The target was a histidine triad (HIT) protein from Pseudomonadota: MFQLHERLAADTHKLGESRLCDVLLMNDNTWPWVILVPRVSGIREIYELPNEQQQRLLFESSALSEGMMELFGGDKMNVAALGNMVPQLHLHHIVRYQGDPAWPGPVWGKQPPVPYTEEQQASVKAKLQPLLEQLA

The starting design was a 77-residue minibinder: GKKSMSAAEVAKIEYEHKYLRGKLRLLYRKLYRLLFRMKKKGDYSEENLKEAERLKEEIEKLSEEFQKARQKWMFAD

Modelled complex:
Amino acid sequence: MFQLHERLAADTHKLGESRLCDVLLMNDNTWPWVILVPRVSGIREIYELPNEQQQRLLFESSALSEGMMELFGGDKMNVAALGNMVPQLHLHHIVRYQGDPAWPGPVWGKQPPVPYTEEQQASVKAKLQPLLEQLA
Amino acid sequence: GKKSMSAAEVAKIEYEHKYLRGKLRLLYRKLYRLLFRMKKKGDYSEENLKEAERLKEEIEKLSEEFQKARQKWMFAD
């Protein structure tokens, strides 16, 4: 019954699954950018999840954030749920640097996405795989 | 084709992006401190405005260099 929204599927590469979420790489190589999508049908907002799943989502988001910061060495993690165009609940995790093209503003609307090449995608996926295994 | 990098090459790439990141942190700190003092004291002298602009320009140049170095490191094996 759960189905990933077509726009999320089109804009990302699937990295794998956590216990609760599909784990997606945003197809913009400008920032390390990973999206968590809880595999719960019909959920638009965090508060619609049962309490146990809200707690699990926070755990997965926090662990993912910490691992991404260790792997990619950023200045800040930006975490956001922006559902105006894609209402299906999805939580962005973006490593930010005091030299990235959008700093200090949000990444949305700054520039066109720069797609990963196949080699780049394979490299990032390999670096993230041990972290994803911890979230299973 | 696959590219293979030595441990020394990976270490050099890691050092370069971290070095540039550190410089950018320092420059942003200097800029925000200057802007805060200018606002607090109401001191928008030509001298202070020129220094703020100089820092912004330096940040812009280093940010371009940093982004290239960071991406190189991000995809290093």

The site consisted largely of target loops, around Asn29 to Pro32 and Tyr97 to Trp103, together with Asp75 on a strand and helical residues including Phe72, Val124 and Lys127. The binder met it with two helices and a short tail. All structures and binding changes described here were computed, and none was observed experimentally. Each variant was made from the best design so far, called the incumbent, and compared with it.

## Variant 1

With phenylalanine in place of Arg21 and lysine in place of both Arg70 and Gln71, the predicted strength of binding shrank. The original residues had hydrogen-bonded to the target backbone at Gly73, Thr30 and Asn29, respectively, tying down both binder helices. Those ties may have suffered, but the variant could not be placed reliably, and no single replacement could be blamed.

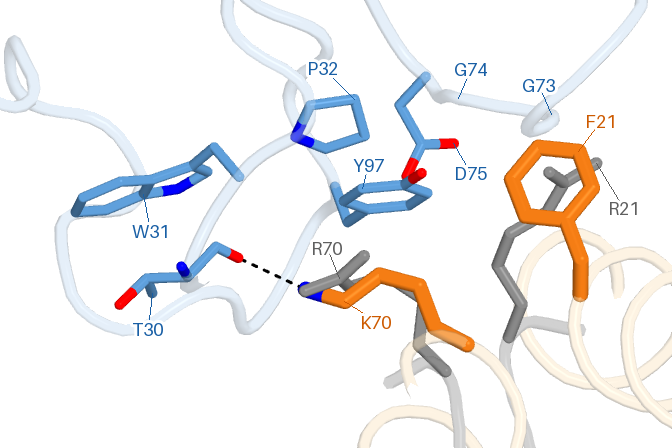
Phenylalanine in place of Arg21 and lysine in place of Arg70 near target Thr30, Gly73 and Tyr97, with old side chains gray, new ones orange and target residues blue. These views use one predicted model apiece and draw its polar contacts as dashes; a bond that most other predictions lack is treated as absent in the text.

## Variant 2

Next to the incumbent, the variant with asparagine in place of Phe66 was predicted to bind worse. From the second helix, the phenyl ring had rested against target Tyr97 and Gly99. The small, polar asparagine found no lasting partner, suggesting that this patch needed a broad nonpolar surface.

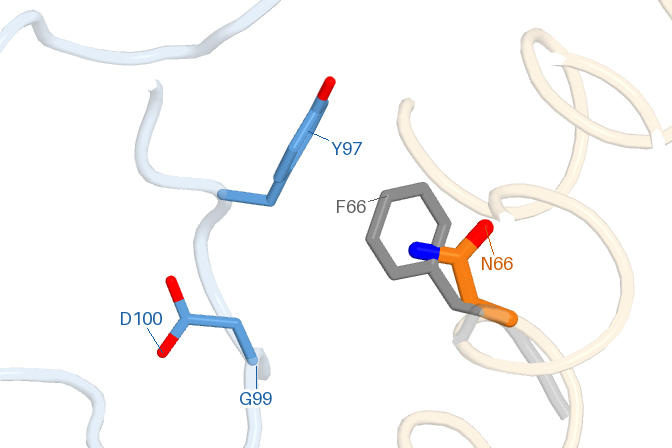
Asparagine in place of Phe66, near target Tyr97 and Gly99.

## Variant 3

Isoleucine in place of Phe75 severely undermined the modelled interaction. At the end of the second helix, Phe75 had lain against target Tyr116, Gln120 and Val124, while its backbone hydrogen-bonded to Ser123. A shorter, branched side chain probably could not span that surface, although the variant's placement was too uncertain to confirm this.

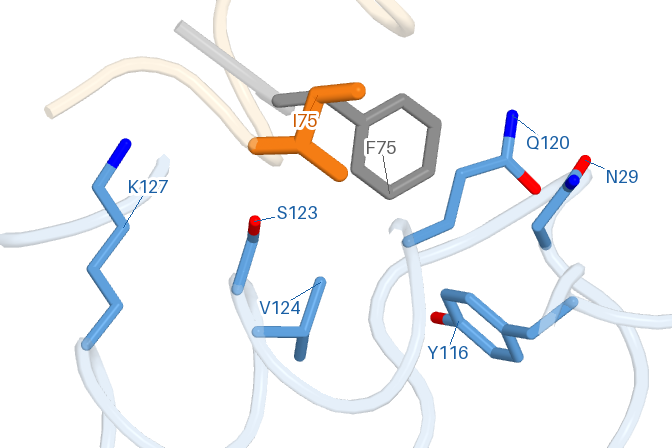
Isoleucine in place of Phe75, near target Tyr116, Gln120 and Val124.

## Variant 4

Introducing phenylalanine in place of Tyr28 left predicted binding about steady, and the incumbent stayed. This first-helix ring still lay against target Gln98 and Trp103 and now touched Gly99 too. The tyrosine hydroxyl therefore appeared to contribute little.

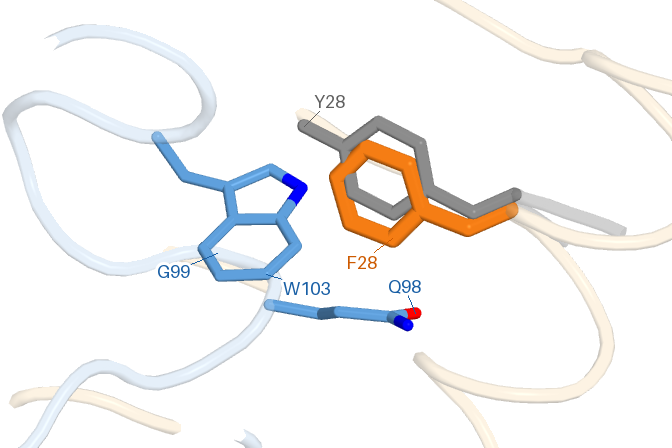
Phenylalanine in place of Tyr28, near target Gln98, Gly99 and Trp103.

## Variant 5

Relative to the incumbent, phenylalanine in place of Trp73 strengthened the predicted association. The smaller ring, late in the second helix, gave up target Leu71 but kept its contact with Phe72 and its backbone hydrogen bond to Lys127. Binder Arg21, Arg25 and Arg70 gained contacts with target Asp75, Gln98 and Asn29, respectively, so reduced bulk may have let both helices settle more favorably. This variant became the incumbent.

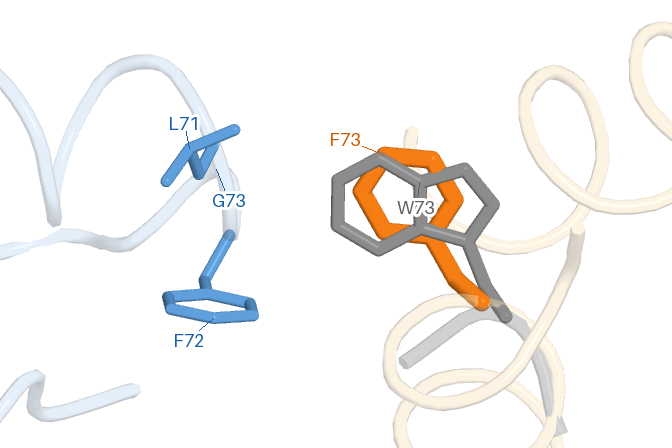
Phenylalanine in place of Trp73, near target Leu71 and Phe72.

## Variant 6

According to the model, aspartate in place of Ala76 weakened the interface. This tail position exchanged a backbone hydrogen bond to target Lys127 for a salt bridge with it, and binder Arg25 lost touch with target Gln98. Charged groups must shed some water to pair, and the new bridge may not have repaid that cost.

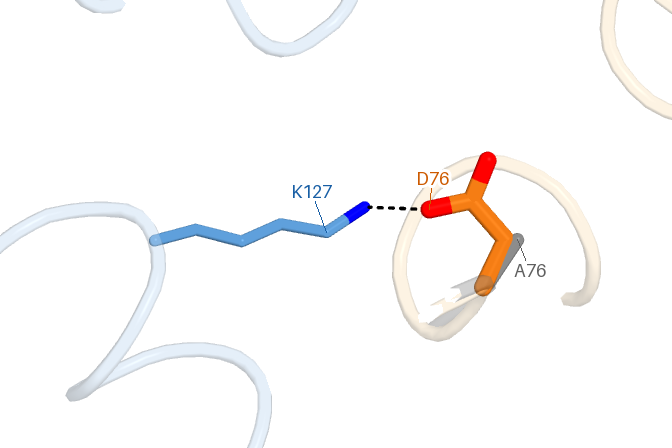
Aspartate in place of Ala76, near target Lys127.

## Variant 7

For the variant with tryptophan in place of Tyr28, the computed strength of binding grew. Tryptophan preserved the packing against target Gln98 and Trp103, reached Pro104, and hydrogen-bonded to the Gln98 backbone. Its larger ring system and NH donor plausibly supplied what neither tyrosine nor phenylalanine had. The replacement was carried forward.

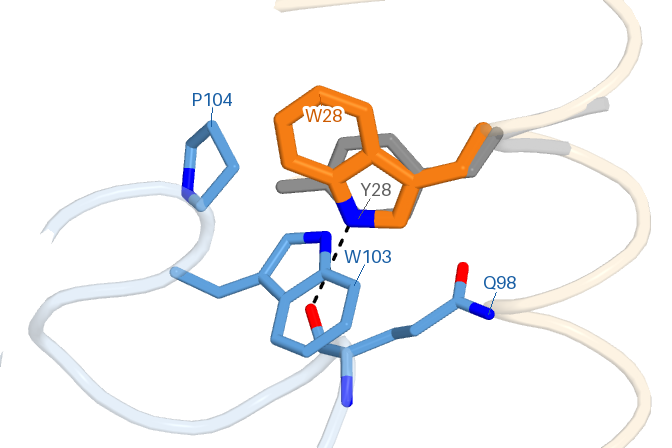
Tryptophan in place of Tyr28, near target Gln98, Trp103 and Pro104.

## Variant 8

The variant with asparagine in place of Arg70 was expected to bind better than the incumbent, and succeeded it. Arginine had reached from the second helix to the target backbone at Asn29 and Thr30. Asparagine surrendered those hydrogen bonds but formed one with target Tyr97 while still packing against it. A compact amide may have suited this spot, although contacts also shifted elsewhere, including a new bond from binder Gln67 to the backbone of target Gly99.

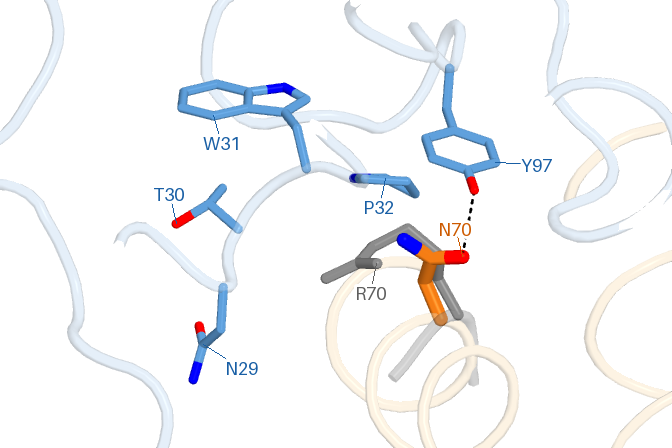
Asparagine in place of Arg70, near target Asn29, Thr30 and Tyr97.

## Variant 9

Phenylalanine in place of His17, arginine in place of Gln67 and glutamine in place of Asn70 together reinforced the predicted interaction, and all were kept. Like histidine, Phe17 lay against target Gly73 and Tyr97. Arg67 retained the contacts with target Gly99 and Pro101 but not Asp100, and Gln70 touched target Tyr97 without a hydrogen bond.

Elsewhere, binder Met74 gained packing against target Phe72, Tyr116 and Val124, while binder Arg21 lost contacts, including a salt bridge to target Asp75. Better nonpolar packing may have outweighed the polar losses, but the replacements' contributions could not be separated.

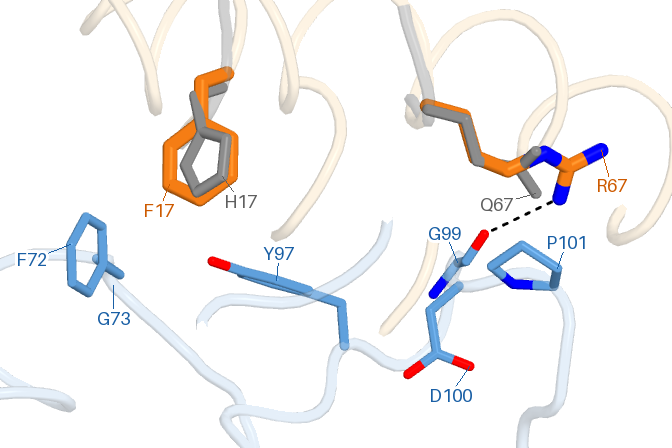
Arginine in place of Gln67 and phenylalanine in place of His17, near target Gly73, Tyr97, Gly99 and Pro101.

## Variant 10

Introducing proline in place of Arg25 gave looser predicted binding. The salt bridge to target Asp75 vanished, and proline packed against target Gln98 instead. Lacking the backbone NH that helical hydrogen bonding uses, proline may also have strained the first helix.

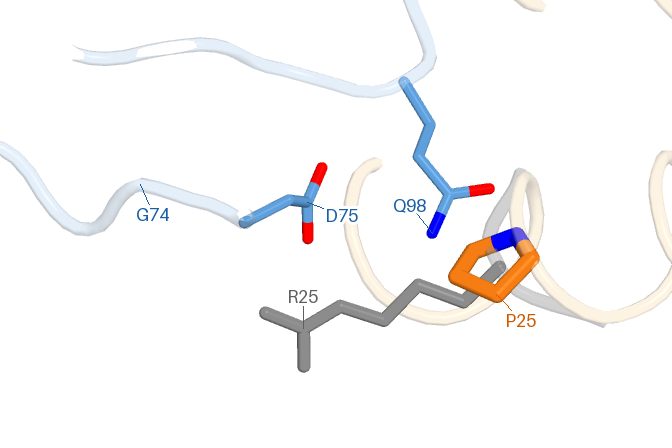
Proline in place of Arg25, near target Asp75 and Gln98.

## Variant 11

Relative to the incumbent, glutamate in place of Phe66 weakened the computed association. Packing against target Tyr97 and Gly99 was lost, and a negative charge now sat close to target Asp75. Repulsion probably compounded the loss of nonpolar surface already seen with asparagine.

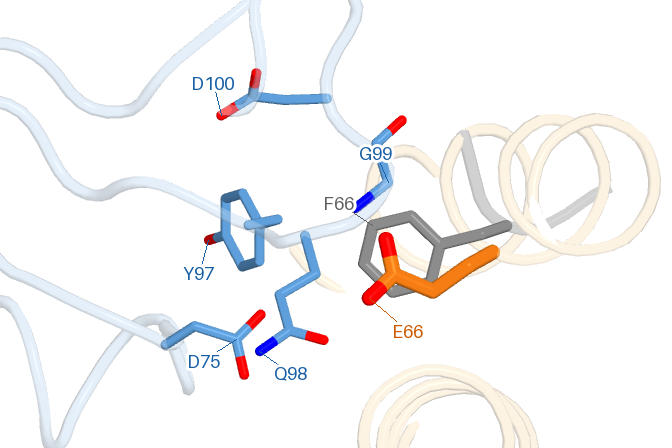
Glutamate in place of Phe66, near target Asp75, Tyr97 and Gly99.

## Variant 12

With arginine in place of Lys2, serine in place of Phe17 and asparagine in place of Arg67, the model indicated a much weaker interface. Arg2, in the binder's opening loop, only grazed target Glu119. Ser17 lost the ring's packing against target Gly73 and Tyr97, while Asn67 kept the bond to target Gly99 but no longer reached Pro101. The shortened side chains were plausible causes, though neither was tested alone.

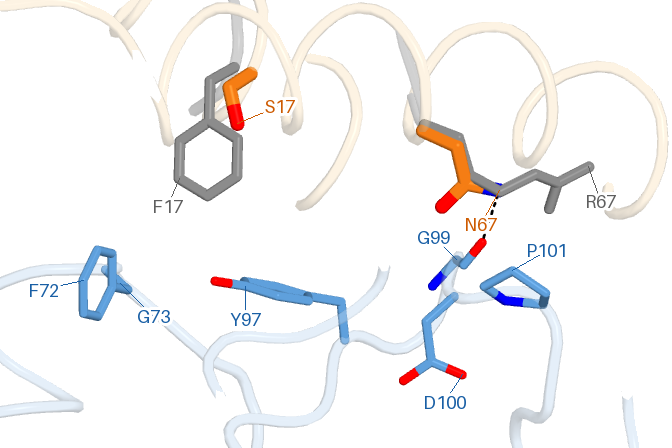
Asparagine in place of Arg67 and serine in place of Phe17, near target Gly73, Tyr97, Gly99 and Pro101.

## Variant 13

With threonine in place of Lys2, the predicted strength of binding persisted at about the same level. Neither residue engaged the target consistently, which probably explained the indifference. The replacement was not adopted.

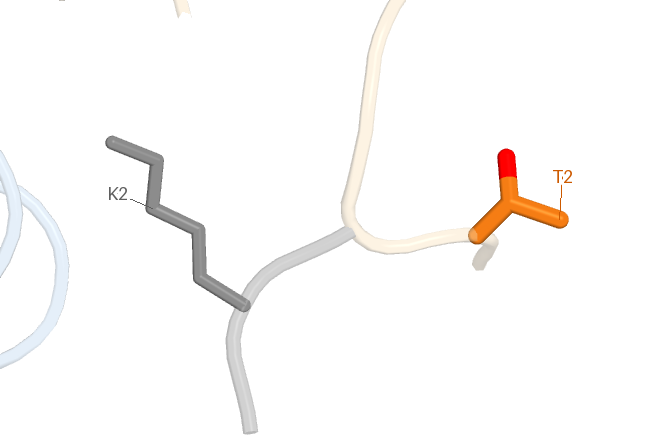
Threonine in place of Lys2, with the old binder laid onto the new pose and no target residue close enough to draw.

## Variant 14

The variant with asparagine in place of Arg25, phenylalanine in place of Trp28 and tryptophan in place of Ala76 was predicted to bind worse than the incumbent. Asn25 reduced the salt bridge with target Asp75 to a hydrogen bond. Phe28 still packed but could not bond to the target Gln98 backbone, and Trp76 leaned on target Lys127 without the former backbone hydrogen bond. Any of these polar losses could have contributed.

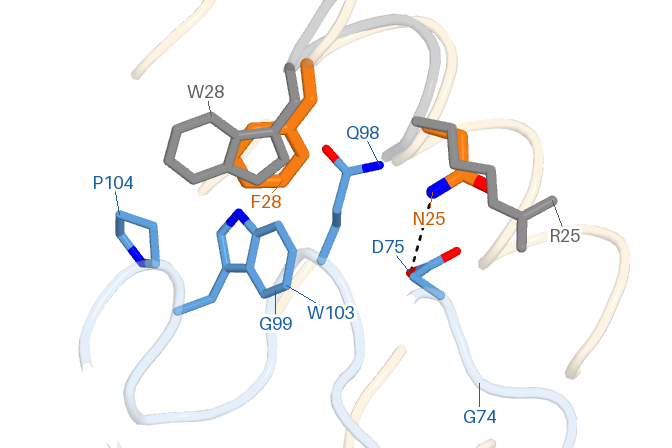
Phenylalanine in place of Trp28 and asparagine in place of Arg25, near target Asp75, Gln98 and Trp103.

## Variant 15

Introducing serine in place of Lys2 gave essentially steady binding in the model, and the incumbent remained. Lysine had no stable partner and serine merely brushed target Glu119, again suggesting a peripheral position.

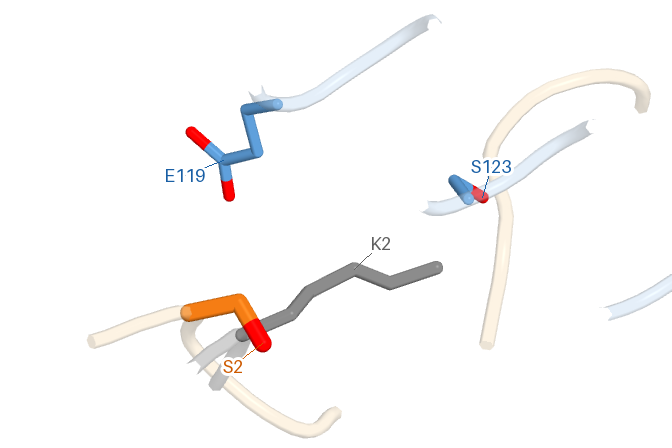
Serine in place of Lys2, near target Glu119 and Ser123.

## Variant 16

Threonine in place of Ser63, histidine in place of Gln70 and tyrosine in place of Phe73 greatly undermined the predicted interaction. These second-helix positions kept their packing against target Gly99, Tyr97 and Phe72, respectively, and histidine added a hydrogen bond to Tyr97. However, binder Arg67 lost its bond to target Gly99, and binder Met74 lost contact with target Val124. These modest changes did not readily explain so large a decline.

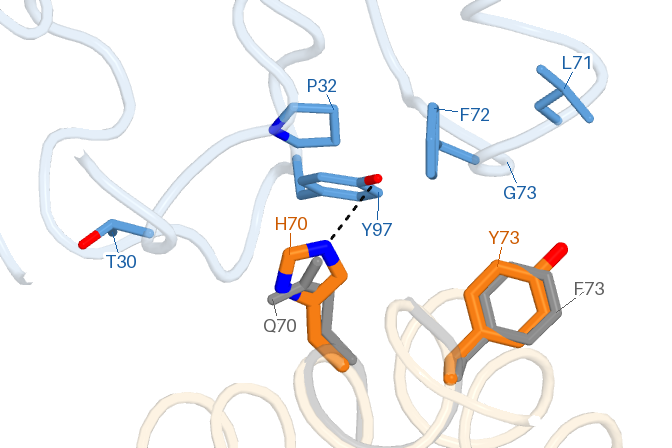
Tyrosine in place of Phe73 and histidine in place of Gln70, near target Phe72 and Tyr97.

## Variant 17

Relative to the incumbent, methionine in place of Phe66 weakened the modelled association. Methionine still touched target Tyr97 and Gly99, but binder Trp28 lost its hydrogen bond to target Gln98. Nonpolar character alone thus seemed insufficient, perhaps because a flat, rigid ring supported this target loop better than a flexible chain.

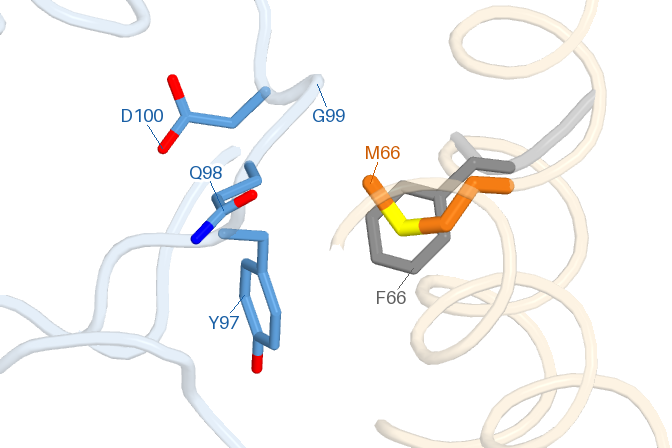
Methionine in place of Phe66, near target Tyr97, Gln98 and Gly99.

## The resulting design

The best design overall was variant 9: GKKSMSAAEVAKIEYEFKYLRGKLRLLWRKLYRLLFRMKKKGDYSEENLKEAERLKEEIEKLSEEFRKAQQKFMFAD

It differed from the start by Phe17, Trp28, Arg67, Gln70 and Phe73. It was predicted to bind far better, and its interface was modelled with confidence.

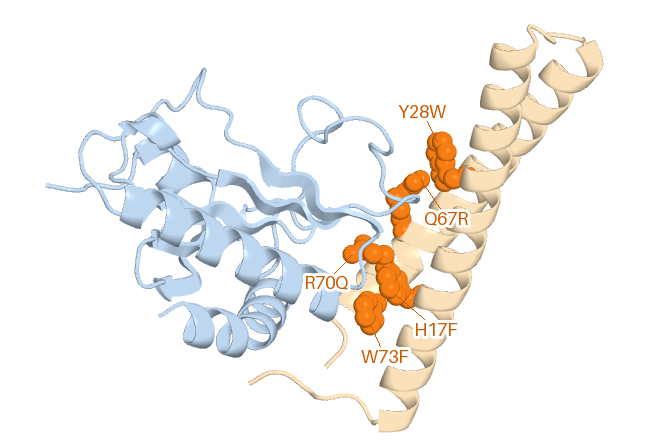
The whole final complex, with the target pale blue, the binder pale orange and side chains that differ from the start as orange spheres.

The predictions favored aromatic side chains sized to their sites. Along the target loop from Tyr97 to Trp103, these were tryptophan at binder position 28, which both packed and hydrogen-bonded, and phenylalanine at 66. Against the target helices, they were phenylalanines at 73 and 75, flanking Met74, which was never varied. The binder backbone in this stretch bonded to target Ser123 and Lys127.

Around these anchors, the favored design kept Arg25 opposite target Asp75 and alanine at 76. It also carried Phe17, Arg67 and Gln70, which were supported only as a group, although a neutral amide at 70, asparagine, had improved on arginine by itself. Binder position 2 appeared to matter little.

The predictions disfavored removing the rings at binder positions 66 and 75, placing proline at 25, and introducing acidic residues at 66 or 76. An added salt bridge or hydrogen bond was no assurance of tighter predicted binding when existing contacts were lost along the way.